# Reading a minibinder interface, mutation by mutation

The target is Defence against restriction A N-terminal domain-containing protein.

Target sequence: MSNPKTYVLLSFDELNEKGLAKLKKAIATSGFEVAKITAAGAARKKDGVLTKTFSLTGMDEQVMTVQVNDSGDISGLKLNGKNVPFTHVTTIPDLGRQLAALFKKGSTAFQKALARKMARAAASKDDSPQPKRGVKSSVQMLAEVRQQRDAYKAGIEETQKKADQLTRDADTAQKNADSLQTELNQEQAITRQLKEQIAQLEEAA

Starting binder: NFPKDYKLALRQGEDLLVAKFKVVQAFKILVVKGGESKKKRKRLEKSFKRNVKDFNRADAKLEKTINQLEEDIKEEEAENS

Structure prediction before any mutation:
């Protein structure tokens, strides 16, 4: 067996941005973008084993908290404050794949909780001592739902336009590069033919 | 009918908001990683388009419920006239 590594999975002494760079890249390769690594704090003893904890913050603001023992193995995992099960793995690519999958699986529940928190924060900014919810008319309830829908639709069309523009620009750049390569190939073929002709003329002399 | 449909509309509104966040996330990823290779860019474009499709599906569900709420109001007004 020439492939499996026998080294420590994570460097217990480098649970920071530098030491976790390969893990961040492995998670990105598996389709989840990490925005920030929060370095491990001081080691703690748990069940007679020294442990450290670092955090990964996703681009979607989810937080993964990873507990690592002094052997460099993961001994605990939390996603958004909740313990999650995990399968032991021996390589960084496999760890990155597993963590990316956990982030993706947690995304819907996390985003629903965030949306509810944002709605509560907006409601509570009205600190006046008035009834928290009066009787809404049917027309008011319909208007509320329509306004929420319109707000959520805002920007989606613009985002689609921007994504389409990115695609068009990248395709145009690719076509220009292909054309230049074709021209280069043609020029190289001509140069090769001229060199052969020159060599033949020199031989006949 | 109306209280049930109103509750449904609120829950579908949450689903639409989640779908919006997923579109925005997929766009951010396309911007950050789309320049790494043509193969990766095409895969990320497909993922972005899938998220937009999911958003439109969630929106269609909410639109249907909103239309039902509007019909409920018309029925109530007809009964009161």

All structures and effects on binding described here are computed, and none has been tested experimentally.

## Polar contacts on both binder helices

Binder Lys22 hydrogen-bonds to target Thr108, while binder Gln25 grazes target Asp60. What do K22R and Q25L do together?

Prediction: The pair is computed to be favorable, and this variant becomes the parent, the design on which further mutations are made. Arg22 hydrogen-bonds to target Thr108 and Gln111, and Leu25 rests against target Met59 and Asp60. The added polar bond, the nonpolar contact or both may help.

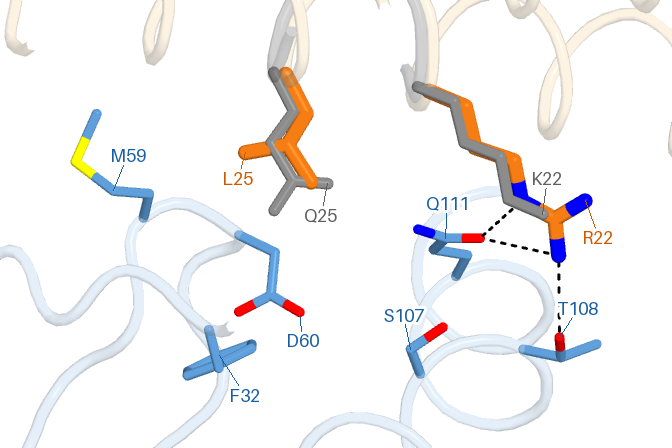
K22R and Q25L, with old side chains gray, new ones orange, and target residues including Met59, Asp60, Thr108 and Gln111 blue. The close-ups each come from a single predicted structure, whose polar contacts are dashed; the description keeps to bonds found in a majority of the models.

On the second helix, binder Glu45 hydrogen-bonds to target Thr167. How does E45F fare?

Prediction: Computed binding is about the same, so the parent stays. Phe45 lies against target Ala163 and Asp164, perhaps offsetting the lost bond.

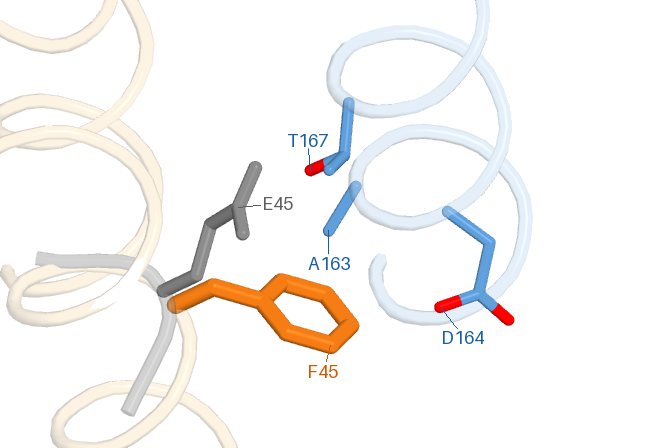
E45F with target Ala163, Asp164 and Thr167.

Binder Glu14 and Glu63 form salt bridges with target Arg116 and Arg149, respectively. What follows from E14F with E63R?

Prediction: This variant is a poorer predicted binder and is dropped. Phe14 touches target Lys112 and Arg116 but cannot balance their charge, and Arg63 puts a positive charge beside target Arg149. Losing both bridges probably contributes.

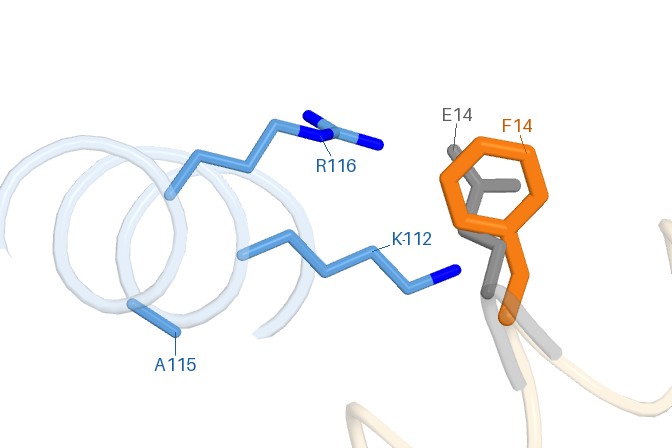
E14F with target Lys112, Ala115 and Arg116.

## Nonpolar side chains of the first helix

Binder Tyr6 leans on target Met141. What does Y6I change?

Prediction: The mutation is computed to be neutral and is not kept. Ile6 touches target Met141 and Ser138, suggesting that this contact needs no aromatic ring.

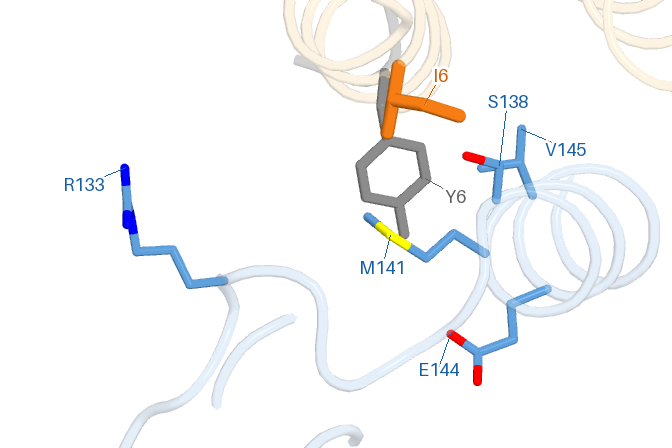
Y6I with target Ser138, Met141, Glu144 and Val145.

Binder Val18 sits against target Gln111 and Lys112. How does V18E compare?

Prediction: It is predicted to weaken binding, so valine stays. Glu18 only brushes the target and forms no salt bridge with its Lys112, while binder Arg22 loses its hydrogen bonds. Close packing seems to matter more here than an opposite charge.

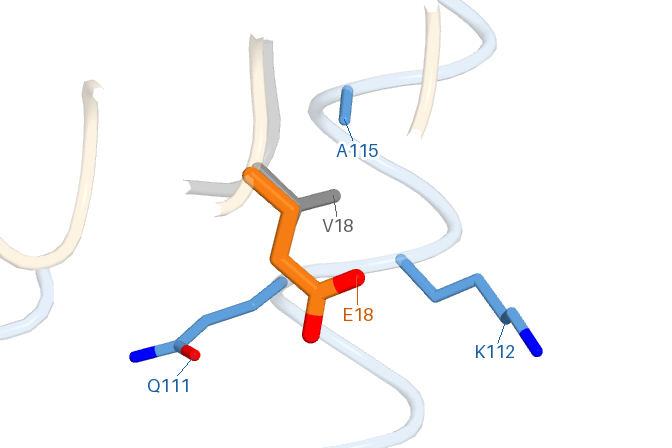
V18E with target Gln111, Lys112 and Ala115.

Binder Phe21 meets target Leu114, Ala115 and Met118. What is the effect of F21I?

Prediction: The result is a better predicted binder and the new parent. Ile21 touches the same residues, so its contacts alone do not explain the gain. A smaller, branched side chain may fit this nonpolar patch more comfortably.

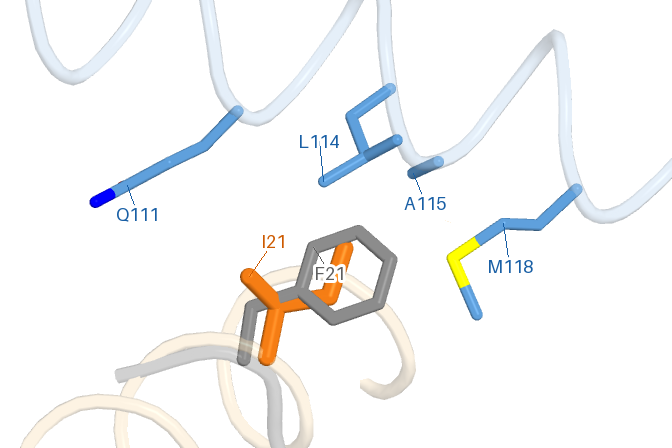
F21I with target Gln111, Leu114, Ala115 and Met118.

## The target's long helix and neighboring patches

Binder Lys38, on the second helix, has no lasting contact with the target. What happens with K38F?

Prediction: Modeled binding hardly moves, and lysine remains. Phe38 reaches target Gln174, but this polar partner apparently offers a ring little.

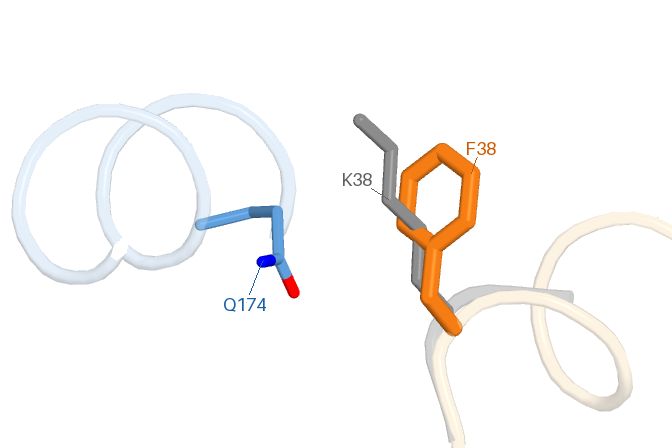
K38F with target Gln174.

Binder Phe55 nestles among target Tyr152, Lys153 and Ile156. How does F55Q fare?

Prediction: The mutation is computed to be unfavorable and is discarded. Gln55 retains only the contact with target Ile156, suggesting that this surface prefers a broad hydrophobic partner.

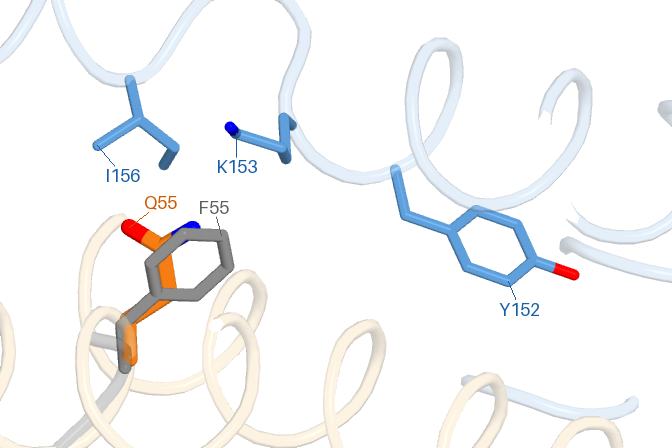
F55Q with target Tyr152, Lys153 and Ile156.

Binder Ala9 touches target Val145, and binder Lys28 hydrogen-bonds to the backbone of target Met59. What do A9Y and K28L do?

Prediction: They are predicted to weaken binding greatly, and neither is kept. Tyr9 adds contact with target Met141, while Leu28 still touches target Met59 but loses the hydrogen bond. Crowding by tyrosine or the missing bond could be responsible.

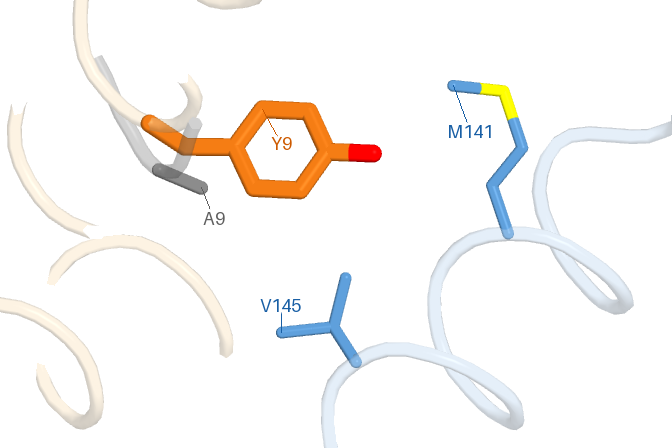
A9Y with target Met141 and Val145.

Binder Leu17 contacts target Ala115, Met118 and Tyr152, and binder Asp59 forms salt bridges with target Arg149 and Lys153. What about L17V with D59G?

Prediction: This is a far poorer predicted binder, so the parent stands. Val17 keeps the same partners, but Gly59 loses both bridges. Glycine may also loosen the helix, though this trial cannot separate the mutations.

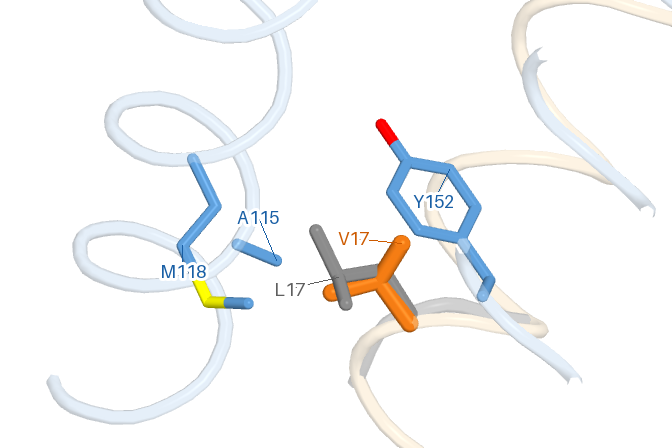
L17V with target Ala115, Met118 and Tyr152.

## The target's Met59 loop and Leu142 patch

Binder Leu25 covers target Met59 and Asp60, while binder Ile66 meets target Leu142, Val145 and Arg146. How do L25Q and I66L compare?

Prediction: The pair is computed to be strongly unfavorable and is set aside. Gln25 hydrogen-bonds to target Gln111 and the Asp60 backbone but leaves Met59, and binder Arg22 loses its hold on target Gln111. Leu66 keeps its neighbors, hinting that the cost lies around binder position 25.

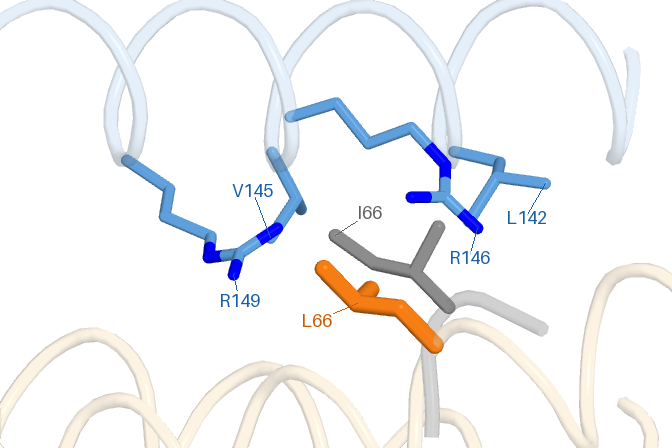
I66L with target Leu142, Val145, Arg146 and Arg149.

Binder Val24 makes no consistent target contact, and binder Ile66 still occupies the same patch. What comes of V24E with I66V?

Prediction: Together they are predicted to strengthen binding, and both enter the parent. Glu24 hydrogen-bonds to target Thr159. Val66 gives up target Val145, which binder Leu62 now touches. Either the new bond or the repacking could account for the gain.

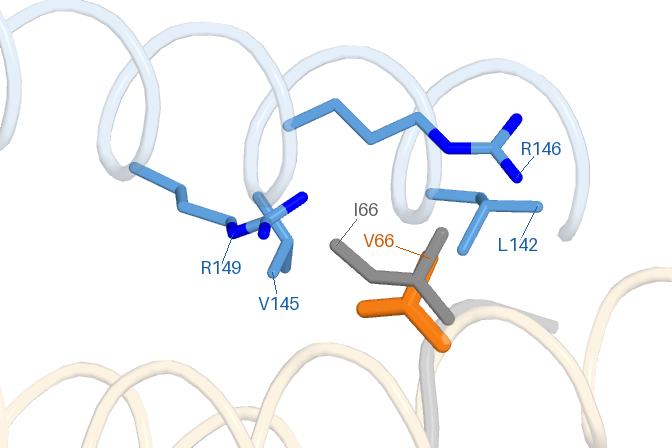
I66V with target Leu142, Val145, Arg146 and Arg149.

Binder Val32 rests on target Met59, and binder Val66 on target Leu142 and Arg146. What do V32A and V66L change?

Prediction: Computed binding stays level, and neither mutation is adopted. Ala32 scarcely reaches target Met59, while Leu66 adds target Val145. Both effects may be small, or they may cancel.

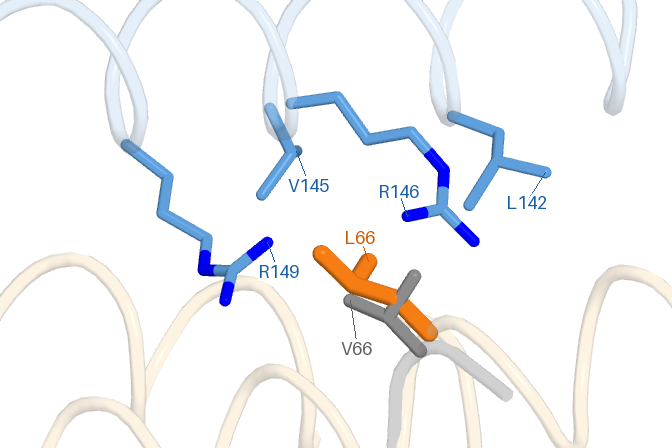
V66L with target Leu142, Val145, Arg146 and Arg149.

## Along the binder's first helix

Binder Glu14 pairs with target Arg116, and binder Lys33 touches target Glu33 near the like-charged target Lys24. How do E14Y and K33Y fare?

Prediction: The variant is a much poorer predicted binder and is dropped. Tyr14 trades the salt bridge for contact with target Ala119, and Tyr33 meets target Glu33 and Met59. Hydrogen bonds to target Thr108 and Thr159 also disappear. Both trials replacing binder Glu14 suggest that its bridge matters, but neither isolates it.

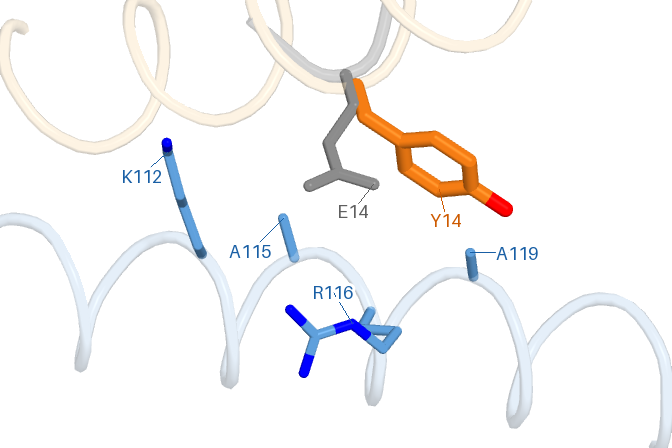
E14Y with target Lys112, Ala115, Arg116 and Ala119.

Binder Phe27 lies across target Thr159, Lys162 and Ala163. What does F27L do?

Prediction: Modeled binding is essentially unchanged, and phenylalanine stays. Leu27 keeps those partners, although binder Glu24 loses its bond to target Thr159. Leucine appears sufficient, and that bond may be dispensable.

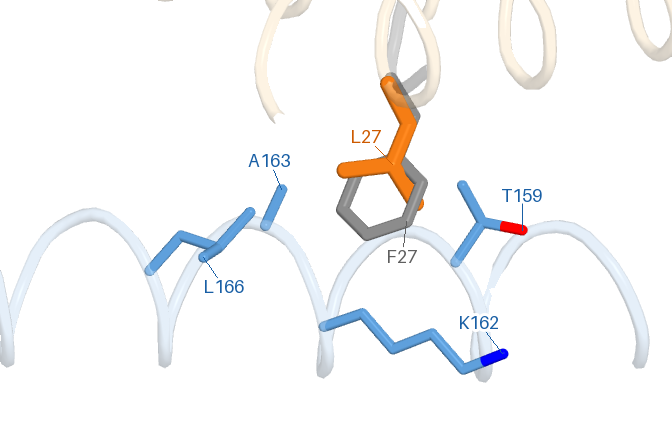
F27L with target Thr159, Lys162, Ala163 and Leu166.

## The whole interface

The best design carries F21I, K22R, V24E, Q25L and I66V. It is a far better predicted binder than the start, and its interface is modeled with confidence.

Final binder: NFPKDYKLALRQGEDLLVAKIRVELAFKILVVKGGESKKKRKRLEKSFKRNVKDFNRADAKLEKTVNQLEEDIKEEEAENS

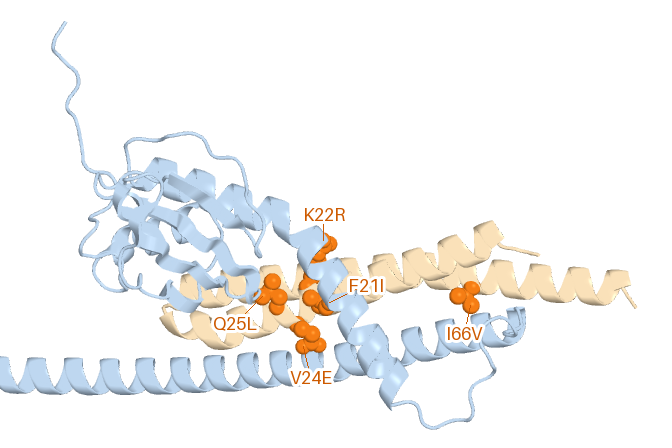
The final complex, with the target pale blue, the binder pale orange and side chains that differ from the start as orange spheres.

The predictions favor hydrophobic contacts on both binder helices. Single mutations support valine over glutamate at binder position 18, isoleucine over phenylalanine at 21, and phenylalanine over glutamine at 55. Binder positions 6, 27, 38 and 45 tolerate the substitutions tried.

Paired mutations point less firmly to binder Leu25 against target Met59, a small residue at binder position 9 and an aliphatic one at 66. They also favor hydrogen bonds from binder Arg22 and Lys28, and acidic side chains at binder positions 14, 59 and 63 facing target Arg116, Arg149 and Lys153. The models argue against removing those salt bridges, placing positive charge beside target Arg149, or putting polar side chains at binder positions 18, 55 and probably 25.